Substitutions in a nanobody against a Vibrio Sel1 repeat protein

A histidine, polar among largely aromatic and aliphatic neighbours, marked this site on a Sel1 repeat family protein from Vibrio. The sequence studied may be one domain of that protein.

Target: MDNINYLSGFYSKKKFLEKLEIISKTNENYAFLIEASIYYHGEGFVRNLDKAIEIVESSPFYNENDPDQMSILGLSYYFKFTEAKDAPLDWYLKAKNYLKKSYQLDENYVTRELAFSLIKSSNLQDLELAGDIFRRFSEIGDEDDVYNYDVYLKGMKQLQEN

Starting nanobody: QVQLQESGGGSVQAGGSLTLSCAASGYTSSLSLMGWFRQAPGKENEGVAAIFTKVDLTTYADSVKGRFTISRDNAKDTVYLRMNSLKPEDTAIYYCASVNFGPSYSRPQQYWGQGTQVTVSS

This is the structural model for those sequences.
């Protein structure tokens, strides 16, 4: 059950993606975002973050005020940055900025990845926002979320003392 | 967290019709798929039909095209599977499933109903 790919359960992935691509070109709401999410998650094949980014950024329905679009872009750049050995700083900056925008548009789009992006900043407002996000996850999440907030608090205390 | 409640299963003669319902409670997102899988005895799960929350896109298994229709009522967070011209090979446990493709998860989040039996006799 856990390894079931819903897309491959209905018919071939290629056939389904071809249908989504056609619909995306005919001005259907959210079709291109579903396609991008499939590539982001790697449903039935290796994850393709570059394709997910391309689908959103090149869409005639690109909208910087859509938190779904900002979240897909931000998380895609985040994982490109963290998974590459010598990732350009530009990928980190794009990830942080897209994820901040997604959160500003709708606080339900808050992510742990945003907090991790913010904590690397030299900007005090970013560090404070990261703390707010770590605290929120520590209150509703698991042991890792509690640990992350504890580490943040210890790091901020040490920064204040030095 | 999504809870799925199925209804409408039962027994019918070949050529008959049934309508399955799946009511969702809890969160549904704009990047969600709801649909039906089925499992006959000794067989693997087979995707039957699916519909997206915000995109007017349906998919059907080849074996059910033209006979089954999936529809949604977003106001009730409910998905329907109308099954016409039923055949004995449609006999299976039918499971409602919901998949959230939102990017905030490391992989799509899946939710499953308890299953409802459909039996088609000749």
């Amino acid at each position: 059950m856990d390894n079931i790919n819903y897309l491959s359960g209905f018919y071939s992935k290629k056939k389904f993606l071809e249908k989504l691509e056609i619909i995306s070109k005919t001005n259907e709401n959210y079709a291109f975002l579903i396609e991008a999410s499939i590539y982001y998650h790697g449903e039935g094949f290796v994850r393709n973050l570059d394709k997910a980014i391309e689908i959103v950024e090149s869409s005639p329905f690109y909208n910087e005020n859509d938190p779904d679009q900002m979240s897909i872009l931000g998380l895609s750049y985040y994982f490109k940055f963290t998974e590459a050995k010598d990732a350009p700083l530009d990928w980190y900056l794009k990830a942080k900025n897209y994820l901040k925008k997604s959160y500003q548009l709708d606080e339900n789009y808050v992510t742990r990845e945003l907090a991790f992006s913010l904590i690397k900043s030299s900007n005090l407002q970013d560090l404070e926002l990261a703390g707010d996000i770590f605290r929120r996850f520590s209150e509703i999440g698991d042991e890792d979320d509690v640990y992350n907030y504890d580490v943040y608090l210890k790091g901020m205390k040490q920064l204040q003392e030095n | 967290q999504v809870q799925l409640q199925e209804s409408g299963g039962g027994s019918v003669q070949a050529g008959g019709s049934l309508t399955l319902s799946c009511a969702a409670s809890g969160y549904t997102s704009s990047l969600s798929l709801m649909g039906w899988f089925r499992q006959a005895p000794g067989k693997e799960n087979e995707g039957v039909a699916a519909i997206f929350t915000k995109v007017d896109l349906t998919t059907y298994a080849d074996s059910v095209k033209g006979r089954f229709t999936i529809s949604r009522d977003n106001a009730k967070d409910t998905v329907y599977l109308r099954m016409n011209s039923l055949k004995p090979e449609d006999t299976a446990i039918y499971y409602c499933a919901s998949v959230n493709f939102g990017p905030s998860y490391s992989r799509p989040q899946q939710y499953w109903g308890q299953g409802t039996q459909v039996t088609v006799s000749s």

All structures and outcomes were computed, not measured, with each effect judged by comparing predicted interfaces. Numbering ran sequentially along each chain, without an antibody scheme.

At the start, the binder's CDR3 backbone hydrogen-bonded to that histidine, target His41. CDR1 lay near target Tyr30 and Asp68, CDR2 met helical residues from Phe16 to Ile34, and the framework faced the target's N-terminal loop. Each mutant was built on the current lead, initially the starting nanobody, and compared with it.

(1) When L33F and A97V were introduced, predicted binding held steady. In CDR1, the new phenylalanine kept the leucine's contact with target Tyr6 and also reached Leu7. In CDR3, Val97 lacked the alanine's contact with target Tyr6, and Pro103 lost its backbone hydrogen bond to target Tyr40. Gains and losses may have cancelled, and the lead was unchanged.

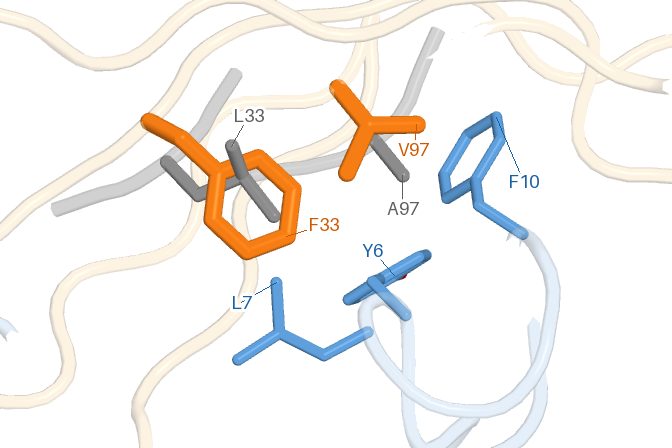
L33F and A97V near target Tyr6, Leu7 and Phe10, with old side chains in gray, new ones in orange and target residues in blue. Throughout, dashed lines are the polar contacts of just the one model drawn; the text goes by what most predictions agree on, which may be fewer bonds.

(2) L31G with S98N was a predicted impairment. Leu31 in CDR1 had rested against target Leu33, Ile34 and Asp68, whereas Ser98 in CDR3 had only grazed target Tyr6. The mutant could not be placed reliably. Removing a hydrophobic anchor was a plausible cause, although S98N was not tested separately.

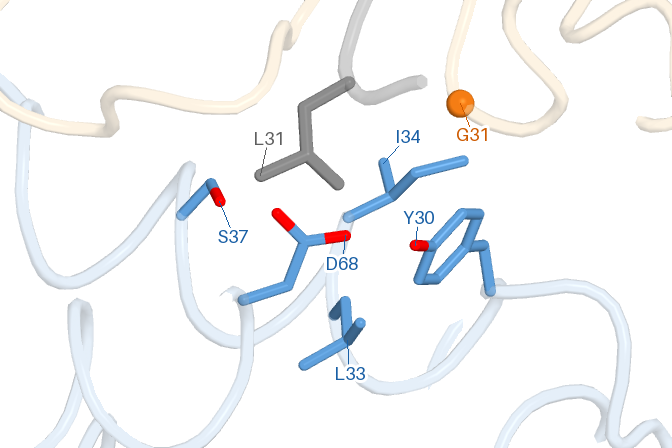
L31G near target Tyr30, Leu33, Ile34 and Asp68.

(3) Against the current lead, L33F, F52Y and T59Y gave weaker predicted binding. Binder Phe33 met target Tyr6 and Phe10. In CDR2, Tyr52 retained contact with target Phe16 and Ile34, while Tyr59 extended beyond target Tyr11 to Phe10, Phe16 and Lys19. However, binder Ser30 and Val55 lost contacts, and Gln110 lost its hydrogen bond to the target backbone. The added bulk may have disturbed the fit elsewhere.

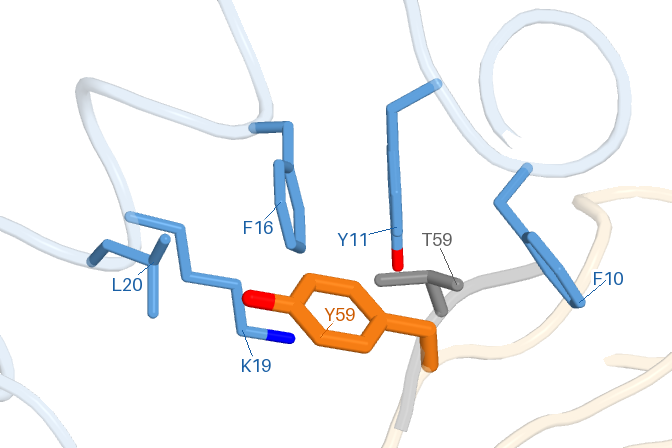
T59Y near target Phe10, Tyr11, Phe16 and Lys19.

(4) Introducing T28I, L33I and S104G tightened predicted binding. Binder residue 33 exchanged target Tyr6 for Tyr11, residue 28 remained uninvolved, and Gly104 in CDR3, like the serine, only skimmed the target. Binder Tyr27 gained contact with target Asn108 and Tyr109, and the Ser30 backbone bonded to target Tyr30, although Val55 lost some packing. CDR1 appeared better seated, but no single substitution could be credited. All three were carried forward.

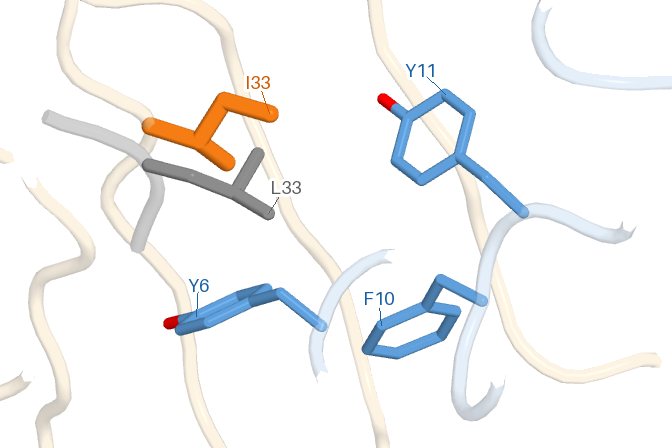
L33I near target Tyr6, Phe10 and Tyr11.

(5) M34I with A50I proved a predicted setback. Binder residue 34 made no consistent contact in either form. Ile50 in CDR2 touched target Phe10 as the alanine had, but framework Phe37 lost that ring and Phe52 lost target Phe16. The branched side chain may have crowded its aromatic neighbours, or M34I may have altered the nanobody's internal packing.

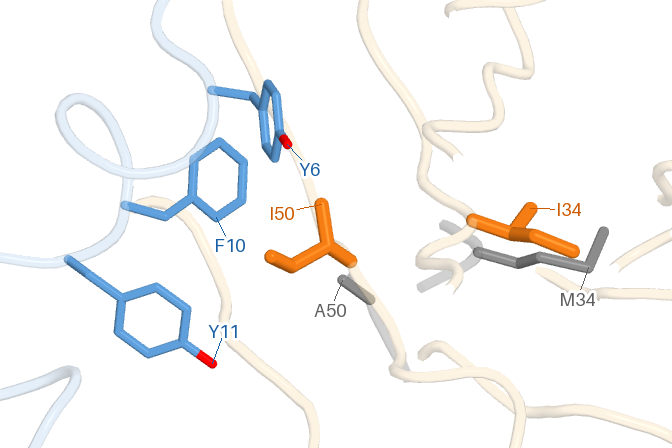
A50I and M34I near target Tyr6, Phe10 and Tyr11.

(6) Relative to the current lead, L57G, F101Y and G104S were predicted to bind far more weakly. Gly57 in CDR2 gave up the leucine's packing against target Lys19 and Ile23. In CDR3, Tyr101 kept target Ile38 but lost Leu7 and Ile34, and its backbone bond moved from His41 to Ser37. Ser104 stayed marginal, while binder Tyr27 lost target Asn108 and Tyr109. Reduced nonpolar contact in all three loops offered a likely explanation.

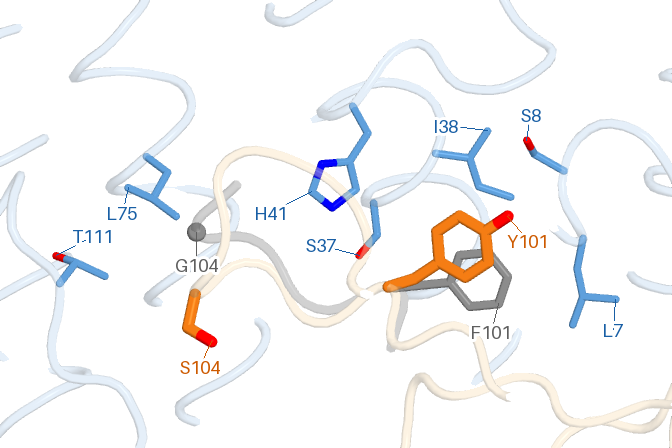
F101Y and G104S near target Leu7, Ser37, Ile38, His41 and Leu75.

(7) With L57V and F101L, the model predicted tighter binding. Val57 preserved contact with target Lys19 and Ile23, so a shorter hydrophobic side chain apparently sufficed. Leu101 lay against target Tyr6 and Phe16, whereas the phenylalanine had met Leu7, Ile34 and Ile38 and bonded through its backbone to His41. A flexible aliphatic group may have suited those target rings, though the substitutions were not separated. This mutant became the current lead.

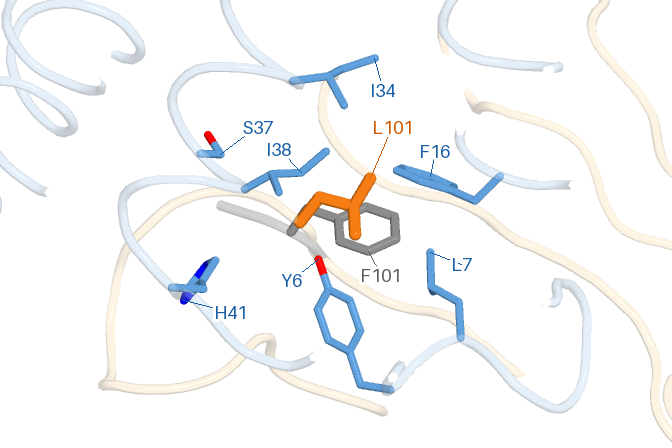
F101L near target Tyr6, Leu7, Phe16, Ile34, Ile38 and His41.

(8) K54W with P108W was unfavourable in the prediction. Trp54 in CDR2 met target Tyr30, as the lysine had. Replacing an unengaged CDR3 proline, Trp108 reached target Tyr6, Leu7, Ile38, His41 and Glu43 and hydrogen-bonded to Ser37. These wider contacts did not explain the decline.

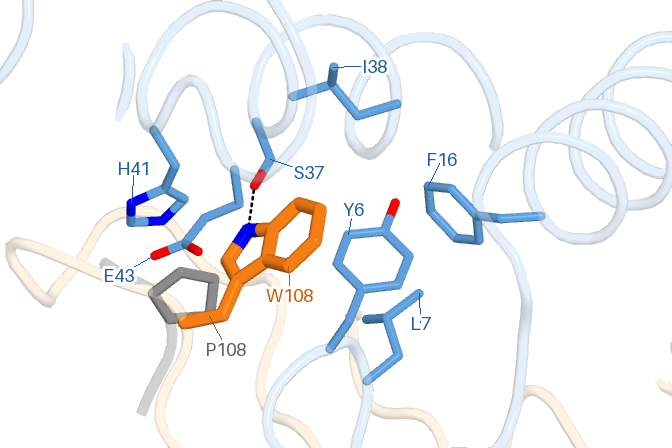
P108W near target Tyr6, Leu7, Ser37, Ile38, His41 and Glu43.

(9) Compared with the current lead, L101E and G104Y gave weaker predicted binding. Glu101 kept target Tyr6 but lost Phe16. Tyr104 reached target Tyr109, where the glycine had only brushed His41. Binder Ser106 gained a bond to target Glu113, and Thr59 lost target Lys15. A carboxylate among aromatic rings was probably costly, since they poorly replace the water around a charge.

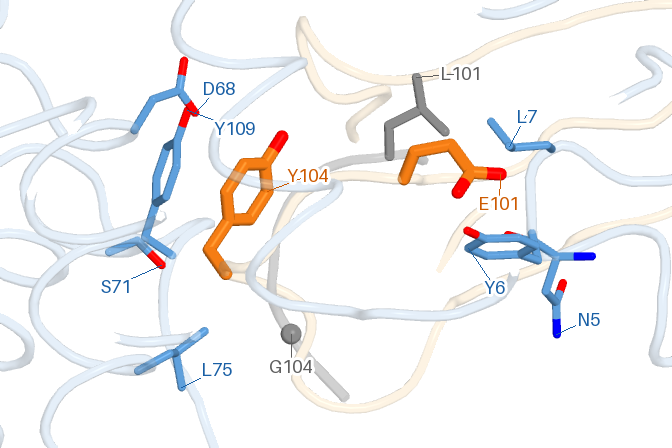
L101E and G104Y near target Tyr6, Leu7, Leu75 and Tyr109.

(10) Introducing Y27P, A50N and F52Y loosened predicted binding. Pro27 in CDR1 retained target Asn108 but lost the tyrosine's packing and hydrogen bond with Tyr109. Asn50 had little of the alanine's contact with target Phe10. Tyr52 kept target Ile23 and Ile34 but, along with Leu101, lost Phe16. Each substitution shed an aromatic partner, so any could have contributed.

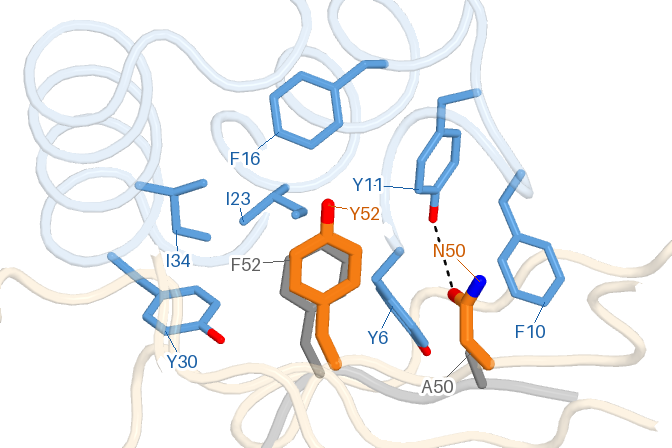
F52Y and A50N near target Phe10, Phe16, Ile23 and Ile34.

(11) S30Y, L31R and F52L amounted to a large predicted impairment, and no dependable binding orientation emerged. In the lead, Ser30 had bonded to target Tyr30 and Asp68, Leu31 had met those residues and Leu33, and Phe52 had touched target Phe16, Ile23 and Ile34. Adding bulk and charge to CDR1 while removing the CDR2 ring may have unsettled adjacent anchors together.

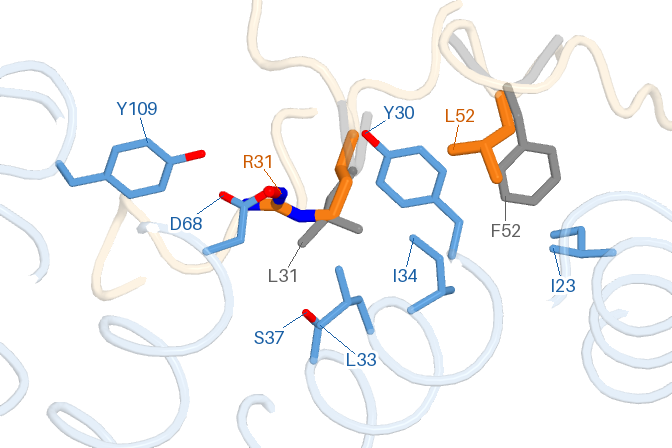
L31R and F52L near target Ile23, Tyr30, Leu33, Ile34 and Asp68.

(12) Against the current lead, L31H with G102V was predicted to be weaker. His31 kept target Tyr30 and hydrogen-bonded to Asp68 but lost Leu33. Val102 in CDR3 met target Asp68 and Ile72 but lacked the glycine's backbone bond to His41. Hydrogen bonds from binder Tyr27 and the Ser30 backbone also disappeared. The new contacts seemingly did not compensate for the old ones.

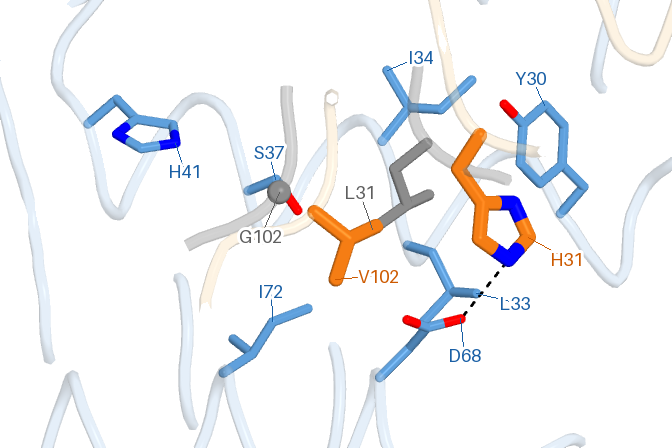
L31H and G102V near target Tyr30, Leu33, His41, Asp68 and Ile72.

(13) When S30W, L31Y and Y105F were introduced, predicted binding loosened. Trp30 still bonded to target Asp68, but the backbone bond to target Tyr30 was gone. Tyr31 kept the leucine's partners and added target Ile34, while Phe105 in CDR3 stayed peripheral. Binder Leu101 lost target Phe16. Two large rings in CDR1 may have strained the fit, although the contacts gave no clear cause.

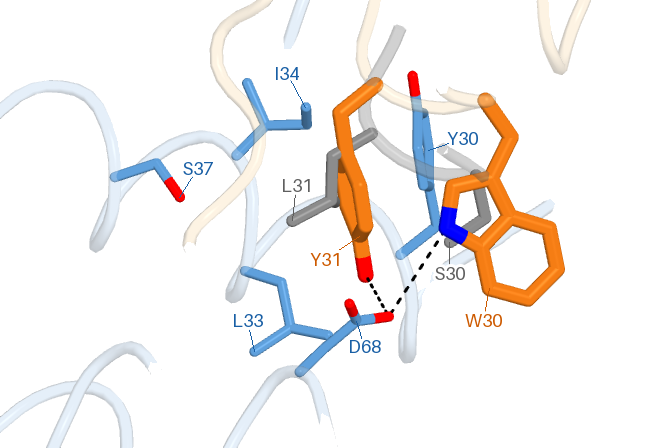
L31Y and S30W near target Tyr30, Leu33, Ile34 and Asp68.

(14) S29R, F52Q and G102P produced a severe predicted impairment. Unlike the marginal serine, Arg29 in CDR1 formed a salt bridge with target Asp68, bonded to Ser71 and met Tyr109. Gln52, however, lost target Phe16 and Ile23 and only grazed Ile34. Pro102, which has no backbone NH, lost the bond to target His41, and the nanobody shifted. The salt bridge apparently could not offset the lost packing and backbone bonding.

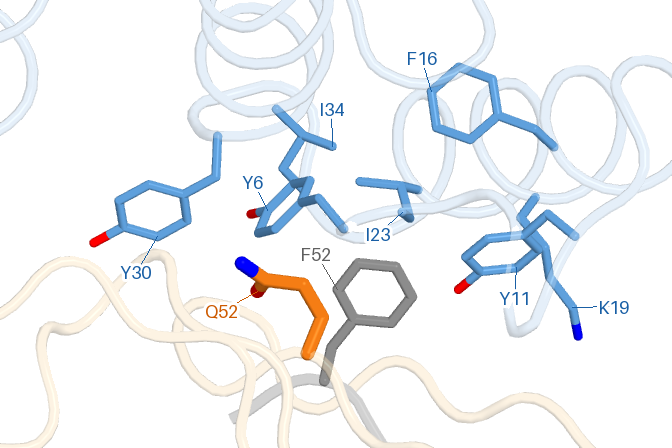
F52Q near target Phe16, Ile23 and Ile34.

(15) Relative to the current lead, K54V with T59I was far weaker in the prediction. Val54 still met target Tyr30. Ile59 stayed against target Tyr11 but lost the threonine's hydrogen bond to it and the contact with Lys15. Binder Leu101 also lost target Phe16. A small hydroxyl-bearing residue may have mattered at position 59, but K54V could have shared responsibility.

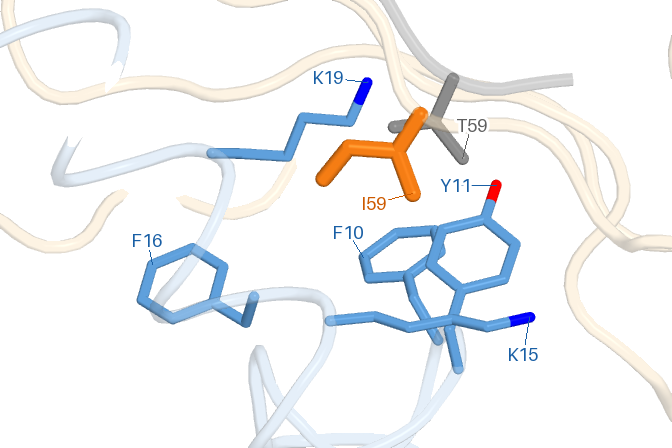
T59I near target Phe10, Tyr11, Lys15 and Lys19.

(16) Introducing S30G and P108S left predicted binding about the same. Gly30 lost the serine's bond to target Asp68 but kept the backbone bond to target Tyr30. Residue 108 remained unengaged, and binder Phe37, Ala50 and Phe52 gained packing. The serine hydroxyl thus appeared dispensable in this setting. Neither substitution was retained.

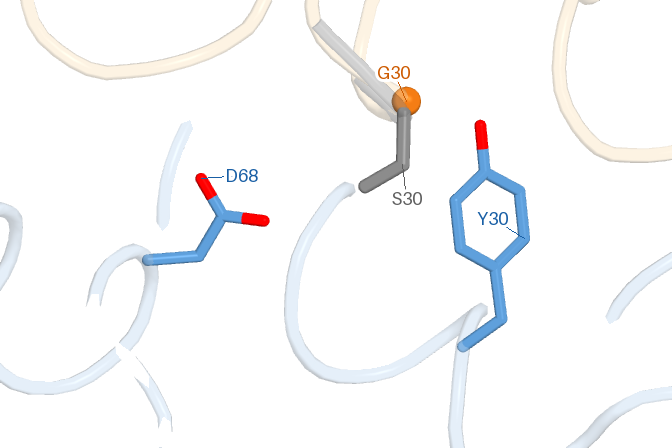
S30G near target Tyr30 and Asp68.

(17) G35M with V55Y was strongly unfavourable in the model. Binder Gly35 had lain just within reach of target Phe10, while the methionine made no lasting contact. In CDR2, Tyr55 kept target Tyr30 but lost the valine's contacts with Ile23 and Asn27. The nanobody moved, breaking the bond between Tyr27 and target Tyr109 and the Ser30 backbone bond. Either larger side chain may have prevented the earlier seating.

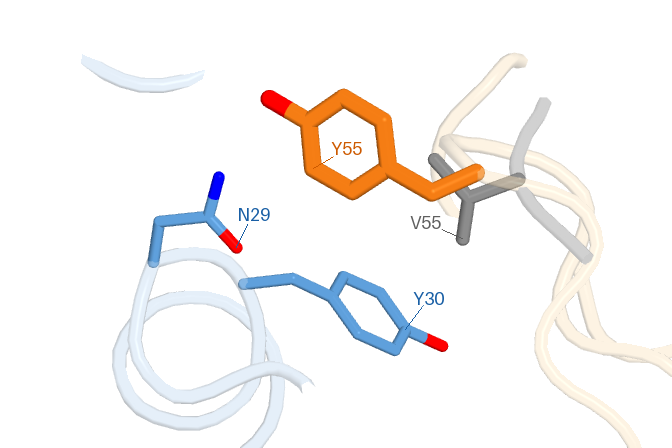
V55Y near target Asn29 and Tyr30, with the previous binder superimposed on the new pose.

(18) Compared with the current lead, Y105S and R107P gave stronger predicted binding. Neither CDR3 residue made much contact: Ser105 grazed target His41, as the tyrosine had, and Pro107 came near target Glu43. Their neighbours gained hydrogen bonds, from the Gly104 backbone to target Tyr40 and from Ser106 to His41, and Ala50 reached target Tyr11. Proline's rigidity or the removal of bulk may have settled the loop. Both substitutions were kept.

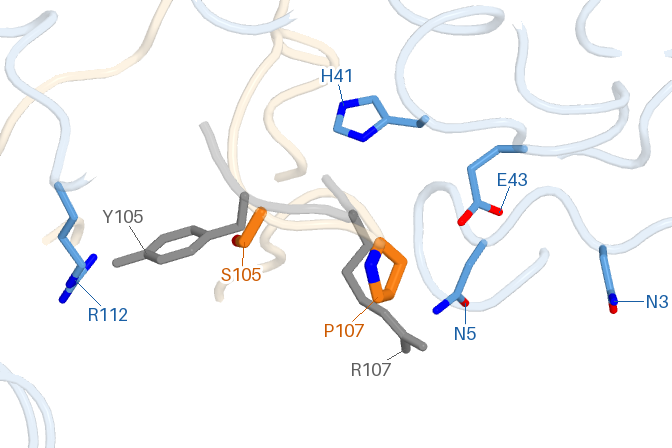
R107P and Y105S near target His41 and Glu43.

Mutant 18 was the best design overall. It carried T28I, L33I, L57V, F101L, S104G, Y105S and R107P, had a confidently modelled interface, and was predicted to bind far better than the starting nanobody.

Final nanobody: QVQLQESGGGSVQAGGSLTLSCAASGYISSLSIMGWFRQAPGKENEGVAAIFTKVDVTTYADSVKGRFTISRDNAKDTVYLRMNSLKPEDTAIYYCASVNLGPGSSPPQQYWGQGTQVTVSS

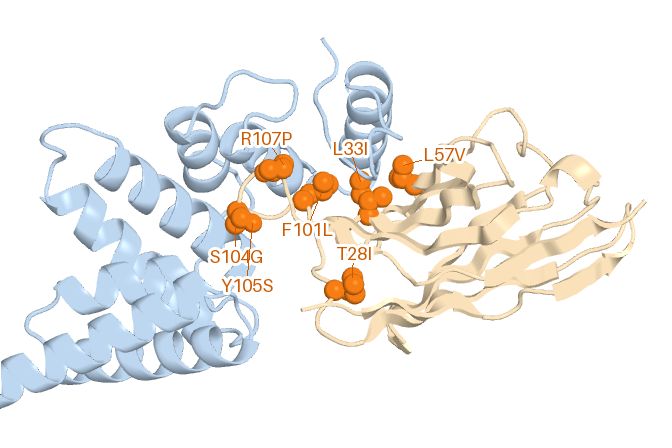
The final complex, with the target in pale blue, the binder in pale orange and side chains differing from the start as orange spheres.

Overall, the predictions favoured moderately sized hydrophobic side chains on the target's nonpolar surface. These were Leu31 against target Tyr30 and Leu33, Ile33 against Tyr11, valines 55 and 57 around Ile23, and Leu101 against Tyr6 and Phe16. Aromatic residues were favoured at binder position 52, where phenylalanine spanned target Tyr11, Phe16, Ile23 and Ile34, and at 27, where tyrosine met target Tyr109.

They also favoured small residues at binder positions 30, 35 and 50, and a threonine at 59 bonded to target Tyr11. The preferred CDR3 combined Gly102, Pro103, Gly104 and Ser106, with hydrogen bonds to target Tyr40 and His41, largely through its backbone.

Mutants that replaced Leu31, Phe52 or Gly102, put a charge at 101, or enlarged the small residues fared worse in the predictions, even when they added contacts. Because substitutions were always tested in combination, these position-by-position preferences remained inferences.